Engineer: The target is Protein Syd from Idiomarina loihiensis: MKTLEESIDALMTRYKENVPVRYTEYVEEWNSPIYGTVIDENTVEWTPCRQPEALNFDDLESALEMSFHQSIKTLFGRWYAGDLALDYQGHTISLLQTQSAEDGERLLENITGHILMKRRLKQPETVFIGLGSEDDGLLVTIDNQSGAVGLEWVGKEQHDVLSDSLAAWLDNCQPQVETDKNS

The starting binder is a nanobody, numbered sequentially along its chain: EVQLVESGGGLVQAGGSLRLFCAASGFTVSDNYMAWLRQAPGKRREWVALIHSGGRTDYADSVKDRFTISRDNAKNTVSLQMNSLKPEDTAIYFCAAKTPYGRWTLQYDYWGQGTQVTVSS

The predicted pose of the binder on its target:
């Protein structure tokens, strides 16, 4: 039985091995610690690196008067990386990461908006961790109370529970190695 | 279908004020990242102001303390109050939106067609 940290690290290792060249948007001013070889004015190679200090949720927890499930904090606090293109049971998913400390701050603002929407709609609080790559508005989320990973449409409750835990779910995700789309 | 439509642009004297509006349809402004950008003749498009889905606002240094971004959730609109206008503020102003659920990027998912603001001396 792997810890969540071990599952995240194993996934990152599998990703590097199966997707040997990884691209993301290049913006010089961002100076992201993941940036490697610049390909052109809009594209850079990236390599994941450990966060020297984990993304801090304390201010957000205080402002929202809530505690986030530890799996959410661990996922977004361990690595800087680009999005991970994954396969889960034949479906494509983009698993979110942050590329820098500044990107982490933007993620927290977006999580705030999602939580406020869930409260306005009186739905269980979830936190998005990924997108269904082929479906506008399909999120992969963690239920904040239970830690369950599930699918939900923006503005709706989780309709499909994929796993009881993030660690178990990540262990069943595989890097998507054969994408023909260059965008 | 998502649409963003800007209005409120025009000619104004230096030191004057103007308020821009962006009407959104096909999505809820408070659930998205909403921004104003501008493009002066012969210049690259530049960011002006943004309102996060969580409500935080940020401004470019050049407009800080003069411009205010806000939203009206009942009307599903975003506005930009522009005070103490300078000739340098002359540009086409664009409303743009992006989902809070993806990676942070300089690319916006939806754009309006823009509204002209001209500040004369």
């Amino acid at each position: 039985m792997k810890t969540l940290e071990e599952s995240i690290d194993a996934l990152m290792t599998r990703y590097k091995e199966n997707v040997p060249v990884r691209y993301t948007e290049y913006v010089e001013e961002w100076n992201s610690p993941i940036y490697g070889t610049v390909i052109d004015e809009n594209t850079v190679e990236w390599t994941p690196c450990r966060q020297p200090e984990a993304l801090n949720f304390d201010d957000l927890e205080s402002a929202l008067e809530m505690s986030f499930h530890q799996s959410i904090k661990t996922l977004f606090g361990r690595w800087y990386a680009g999005d991970l293109a994954l396969d889960y049971q034949g479906h494509t998913i983009s698993l979110l990461q942050t590329q820098s400390a500044e990107d982490g701050e933007r993620l927290l603002e977006n999580i705030t908006g999602h939580i406020l929407m869930k409260r306005r709609l009186k739905q269980p609080e979830t936190v998005f961790i990924g997108l269904g790559s082929e479906d506008d508005g399909l999120l992969v989320t963690i239920d904040n109370q239970s830690g369950a990973v599930g699918l939900e449409w923006v503005g709706k409750e989780q309709h499909d529970v994929l796993s009881d835990s993030l660690a178990a779910w990540l262990d069943n995700c595989q890097p998507q190695v054969e994408t023909d789309k260059n965008s | 279908e998502v649409q963003l439509v800007e209005s409120g642009g025009g000619l104004v004297q230096a030191g004057g004020s103007l308020r821009l509006f962006c009407a959104a349809s096909g999505f809820t402004v408070s659930d998205n990242y909403m921004a104003w950008l501008r493009q002066a003749p012969g210049k690259r498009r530049e960011w002006v102001a943004l309102i996060h889905s969580g409500g935080r606002t940020d401004y470019a240094d050049s407009v800080k303390d003069r411009f205010t971004i806000s939203r009206d959730n009942a009307k599903n609109t975003v506005s930009l109050q522009m005070n103490s206008l300078k000739p340098e503020d002359t540009a086409i102003y664009f409303c743009a939106a992006k989902t809070p659920y993806g990676r942070w990027t300089l690319q916006y998912d939806y754009w309006g067609q823009g509204t002209q603001v001209t500040v004369s001396s």

How does it sit?

Analyst: The structures and binding effects described here, however plausible, are predictions and not measurements. CDR3 makes most of the contacts. Its P100 lies against target N110, Y101 against target H114, F128, L139 and V154, and W104 against target W30 and R106, while binder R103, T105 and L106 reach target E25. In CDR2, H52 and R56 rest on target E109. In CDR1, D31 pairs with target R120.

Engineer: Binder R103 forms a salt bridge with target E25 and lies against target D83. What does R103W do?

Analyst: It ranks far worse, so the starting design remains the reference, the best design so far. No reliable bound arrangement emerges. Removing a positive charge beside acidic residues may cost this loop an anchor.

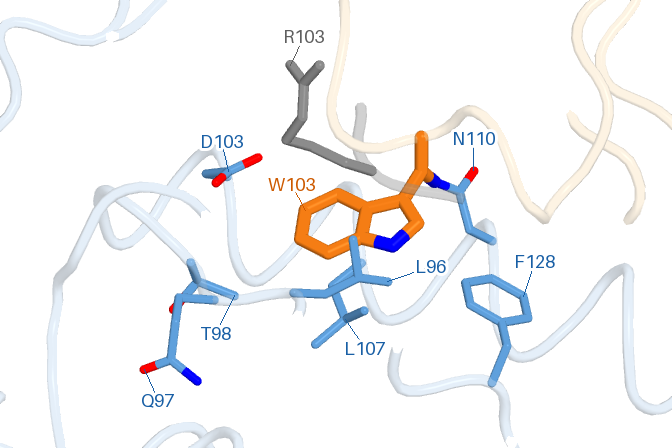
R103W near target L96, D103 and L107, with the old binder laid onto the new pose; the old side chain is gray, the new one orange and target residues blue. Each close-up shows one of several predicted models, with close polar atoms joined by dashes; the discussion ignores those that don't recur across predictions.

Engineer: And G54S/W104R? Binder G54 grazes target E109, T112, G113 and L116, and W104 sits against target W30 and R106.

Analyst: This candidate ranks better and becomes the reference. S54 hydrogen-bonds to target E109 and meets T112. R104 still touches target W30, adding salt bridges to D83 and D103 and a hydrogen bond to the Q97 backbone. That acidic site plausibly suits arginine despite target R106 nearby, but neither mutation is tested alone.

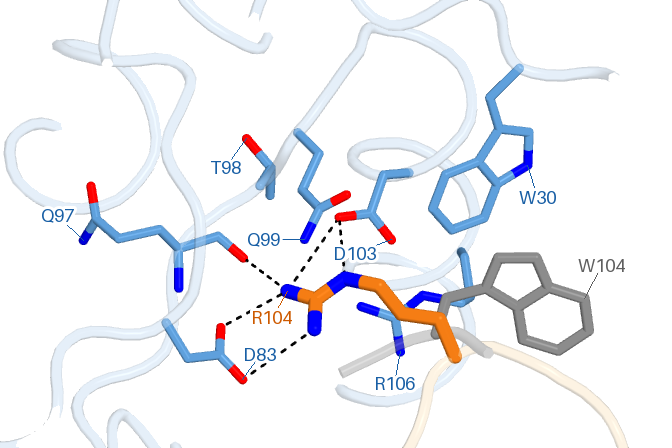
W104R among target W30, D83, Q97, D103 and R106.

Engineer: What about G102R/R103W/T105S/L106T/Q107E? Binder G102 skims target L131, R103 now only brushes target E25, and T105 hydrogen-bonds to that glutamate. Binder L106 and Q107 have no stable partners.

Analyst: Together they rank slightly better and are all carried forward. R102 lies along target L131 and pairs with D135. W103 settles against target L96, R106 and L107, hydrogen-bonding to D103. S105 and T106 just reach target E25, and E107 stays free. Tryptophan may be tolerated now because binder R104 supplies a charged anchor, although the accompanying mutations could also matter.

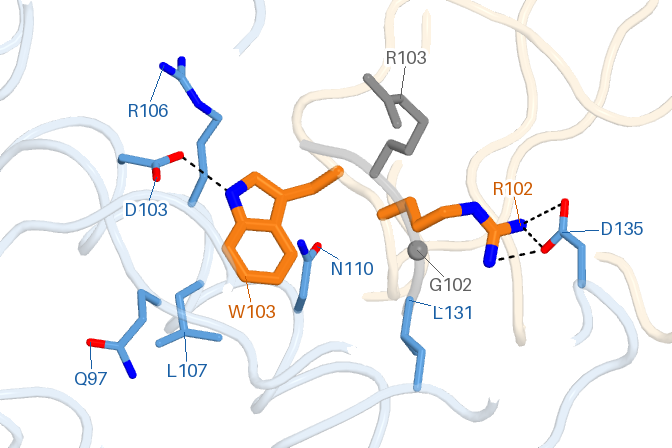
R103W and G102R near target D103, L107, L131 and D135, with the old binder laid onto the new pose.

Engineer: Binder T99 has no lasting contact with the target. How does T99I fare?

Analyst: Far worse, and it is dropped. I99 only grazes target D136, and the contacts do not explain the decline. The threonine might help shape CDR3.

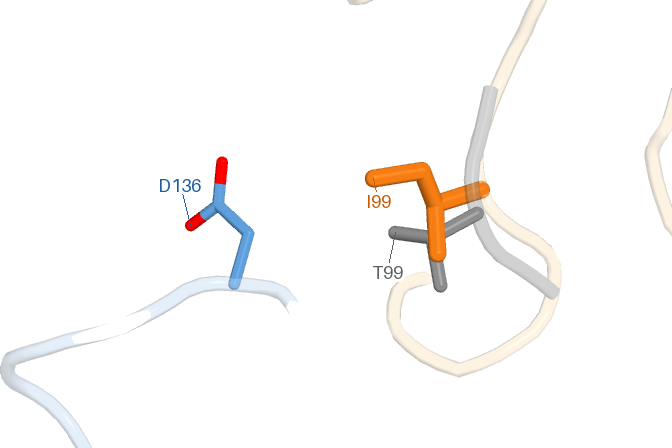
T99I beside target D136.

Engineer: Binder S105 lightly touches target E25. Does S105K change anything?

Analyst: The ranking is about the same, so the reference stands. Lysine also just brushes target E25. Opposite charges can be neighbors without forming a salt bridge.

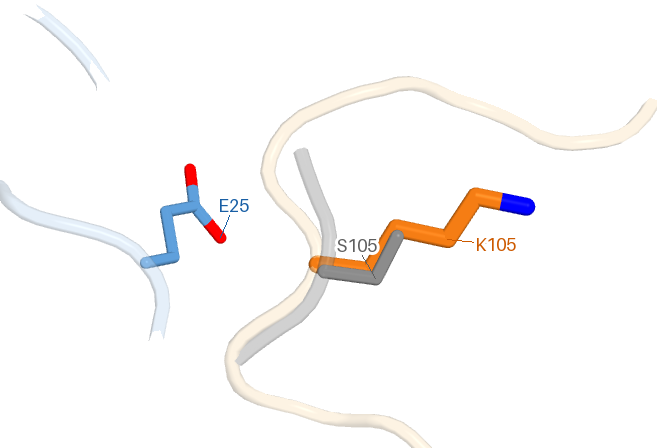
S105K beside target E25.

Engineer: What of S53M, where the binder's serine skims target N110 and G113?

Analyst: It ranks about level and is not kept. M53 rests on target G113, and binder H52 gains a hydrogen bond to target E109, but these additions apparently bring little net benefit.

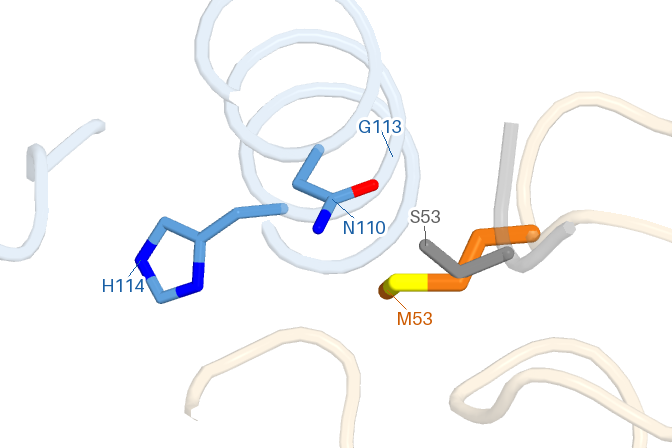
S53M near target N110, G113 and H114.

Engineer: Binder D109 sits close to another negative charge, target D135. How does D109Q compare?

Analyst: It ranks slightly better and takes over as the reference. Q109 makes only glancing contact with target D136, so eased charge repulsion is a likelier explanation than added packing.

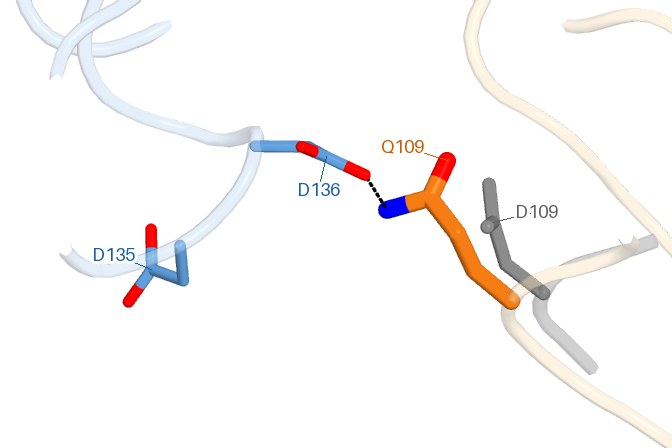
D109Q near target D135 and D136.

Engineer: Then S53N/Q109D? Binder S53 brushes target N110, and Q109 brushes target D136.

Analyst: This is roughly a tie, and the reference keeps S53 and Q109. N53 skims target N110, G113 and H114, while D109 finds no stable partner. Aspartate returns without an evident penalty, suggesting that any preference at binder position 109 is weak.

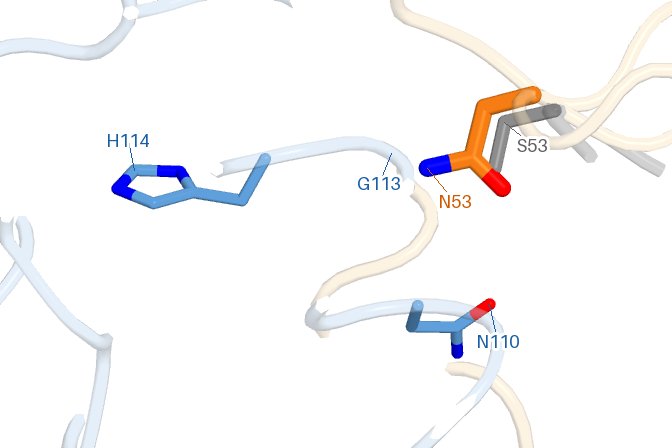
S53N near target N110, G113 and H114.

Engineer: Consider R56S/D58Y/Q109D. Binder R56 forms a salt bridge with target E109 while near target R106. Binder D58 has no regular contact, and Q109 grazes target D136.

Analyst: That candidate probably ranks worse and is set aside. S56 and Y58 both hydrogen-bond to target E109, with the tyrosine also lying against it, and binder D109 is unengaged. Neutral hydrogen bonds may not repay the lost salt bridge, though the mutations cannot be judged separately.

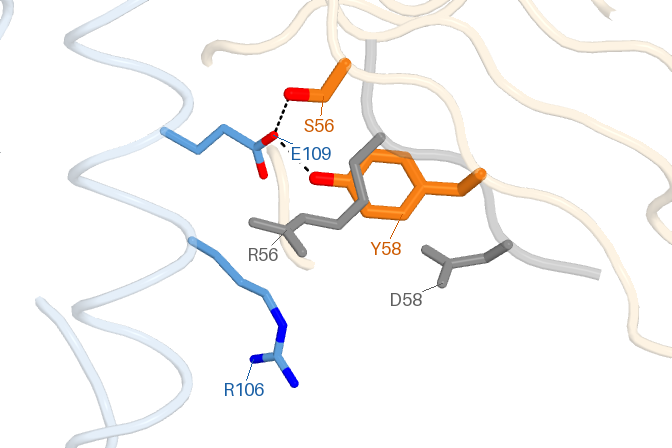
R56S and D58Y near target R106 and E109.

Engineer: How about S53L/W103F/R104K? Binder S53 skims target N110. W103 hydrogen-bonds to target D103 and contacts R106 and L107, while R104 bridges target D83 and D103 and touches W30, Q97 and Q99.

Analyst: It ranks worse, leaving the reference unchanged. L53 makes only light contacts. F103 lies against target L96 and L107 but loses the bond to D103. K104 keeps the salt bridge to target D83, losing the one to D103 and the W30 contact. Phenylalanine lacks tryptophan's ring NH, and lysine lacks arginine's broad, flat charged group, so either loss could contribute.

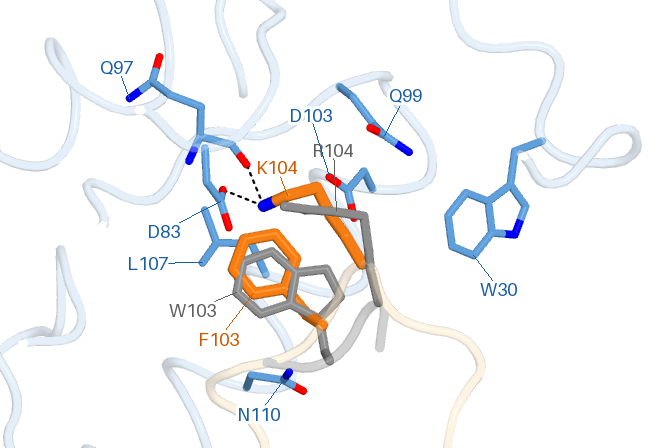
W103F and R104K among target W30, D83, D103 and L107.

Engineer: And P100L/S105K/Q109D? Binder P100 rests on target N110 and hydrogen-bonds to it through the backbone. Binder S105 currently has no steady partner, and Q109 grazes target D136.

Analyst: The combination ranks better and is the new reference. L100 keeps the hold on target N110 and extends to G113, while binder H52 gains a hydrogen bond to N110. K105 brushes target E25, and binder D109 has no firm contact. Since S105K and Q109D appear in earlier ties, leucine's added reach along the helix is a plausible cause, but it is not isolated.

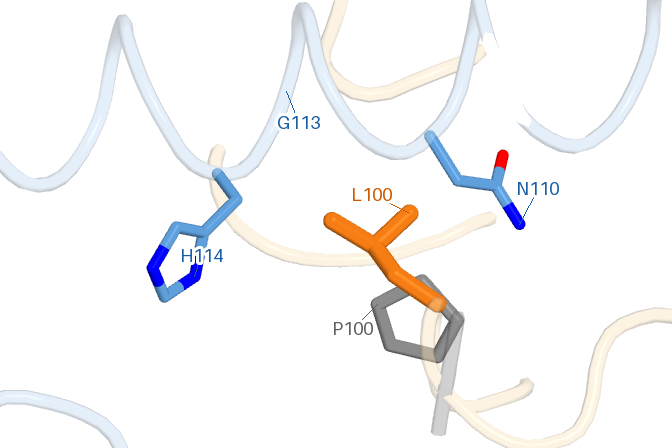
P100L near target N110, G113 and H114.

Engineer: Binder T106 just reaches target E25 and W30. What happens with T106H?

Analyst: The ranking hardly moves, and threonine stays. H106 bonds to target E25 through its backbone, but binder E107 and D109 approach like charges and CDR2 loses some packing. These changes may cancel out.

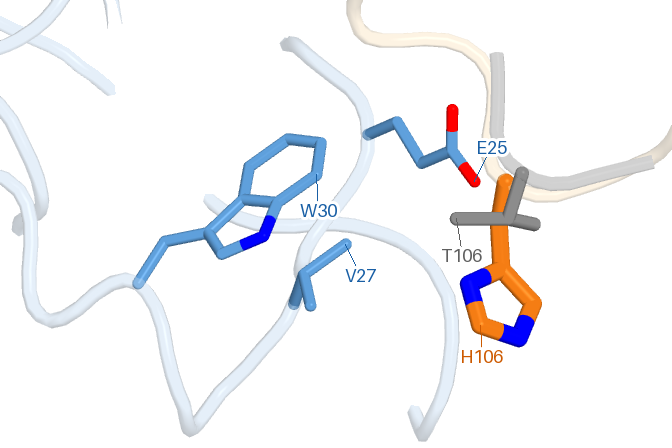
T106H near target E25, V27 and W30.

Engineer: Binder S53 now skims target G113 and L116. What does S53A give?

Analyst: A slightly worse ranking, so serine is retained. A53 still grazes target G113, but neighboring binder H52 loses its contacts with target E109 and N110. Alanine may subtly shift CDR2. The tie with methionine argues against a strict need for the hydroxyl.

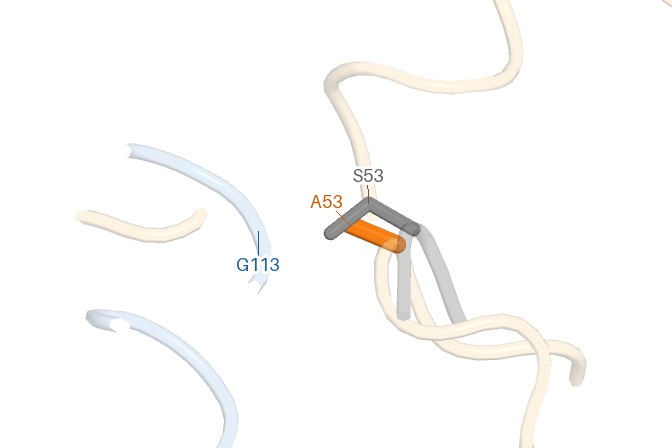
S53A beside target G113.

Engineer: Binder S54 hydrogen-bonds to target E109 and lies against T112. How does S54T rank?

Analyst: Better, and it is carried forward. T54 stays against target T112 but gives up the hydrogen bond, so the contacts do not account for the gain. Its extra methyl group may improve the fit or steady the loop.

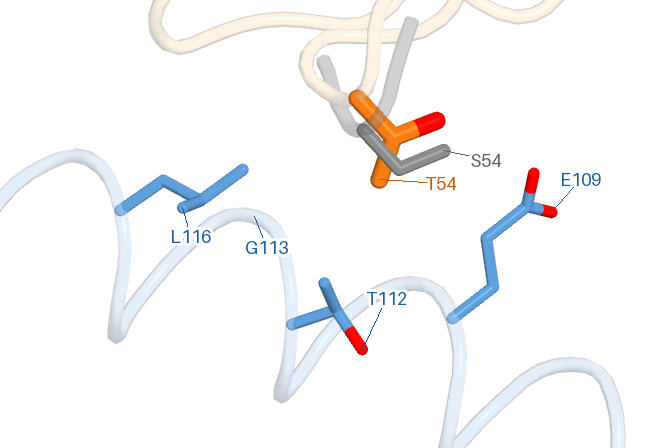
S54T near target E109, T112, G113 and L116.

Engineer: In CDR1, T28 lightly touches target R120. What about T28D?

Analyst: It ranks alongside the reference and is not adopted. D28 does form a salt bridge with target R120. Binder D31 already pairs with that arginine, which may leave little for another acid to add.

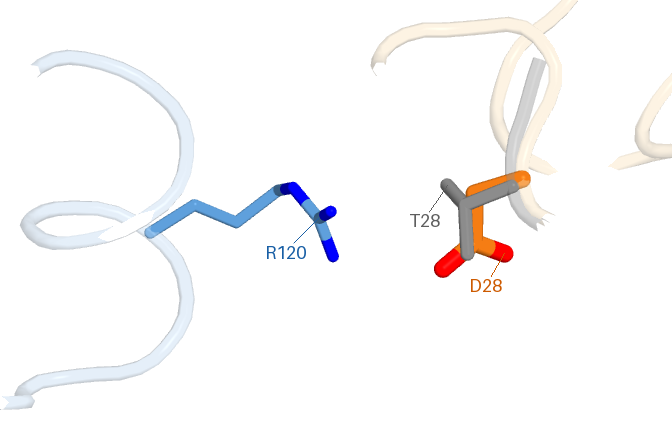
T28D beside target R120.

Engineer: Take S53D/W103I. Binder S53 grazes target G113, and W103 contacts target L96, R106, L107 and F128 while hydrogen-bonding to D103.

Analyst: This ranks far worse, so the reference holds. I103 touches target D103 and L107 and makes a backbone bond to R106, but loses L96, F128 and the hydrogen bond to D103. D53 brings a negative charge near target E109, and binder H52 lets go of target N110. Isoleucine probably underfills the site, though the aspartate may share responsibility.

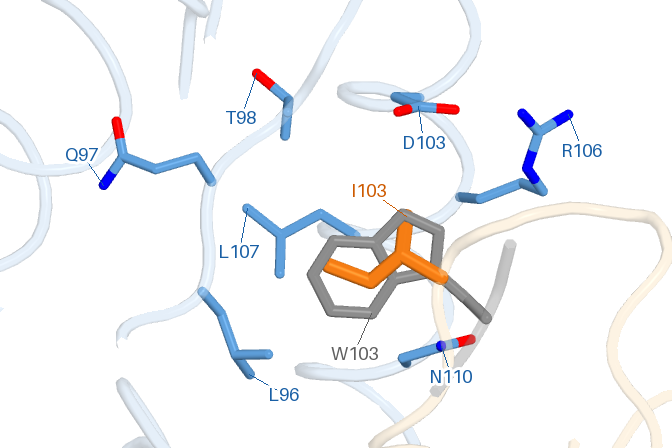
W103I among target L96, D103, R106 and L107.

Engineer: What about T54S/L100I/R102Y? Binder T54 rests on target T112, L100 on target N110 and G113, and R102 on target L131, with a salt bridge to D136.

Analyst: It ranks about the same and does not replace the reference. S54 regains the bond to target E109, I100 reproduces leucine's contacts, and Y102 only skims target D83 and L131. The salt bridge from binder R102 thus seems dispensable, unless the other mutations offset its loss.

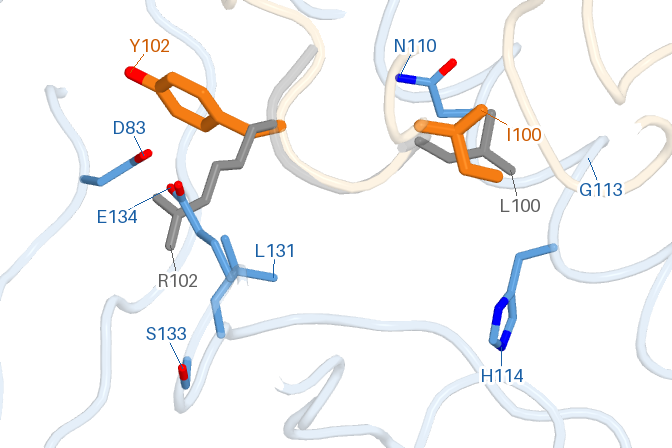
L100I and R102Y near target D83, N110, G113 and L131.

Engineer: Which design is best overall?

Analyst: The one carrying G54T/P100L/G102R/R103W/W104R/T105K/L106T/Q107E. It ranks far better than the start, with a confidently predicted interface. Its sequence is: EVQLVESGGGLVQAGGSLRLFCAASGFTVSDNYMAWLRQAPGKRREWVALIHSTGRTDYADSVKDRFTISRDNAKNTVSLQMNSLKPEDTAIYFCAAKTLYRWRKTEYDYWGQGTQVTVSS

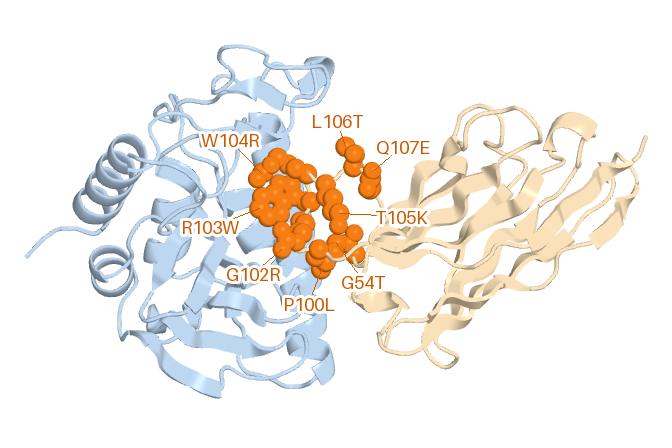
The final complex, with the target pale blue, the binder pale orange and side chains that differ from the start as orange spheres.

Engineer: So what does Syd want from a binder?

Analyst: The predictions favor a CDR3 that combines hydrophobic packing with specific polar bonds. Binder R104 spans target D83 and D103. With that arginine present, W103 offers a large ring to target L96, L107 and F128 and a hydrogen bond to D103. Binder Y101, never varied, sits against target H114 and its hydrophobic neighbors, while leucine or isoleucine at binder position 100 covers target N110 and G113.

In CDR2 they favor T54 against target T112, and probably R56 paired with target E109, with H52 bonding to target N110. In CDR1, D31 supplies the acid for target R120.

They disfavor isoleucine in place of binder T99, tryptophan at 103 in the otherwise unchanged starting loop, and the combinations that shrink W103 or replace R104. Extra contacts from binder positions 28, 53 and 106 bring little predicted gain.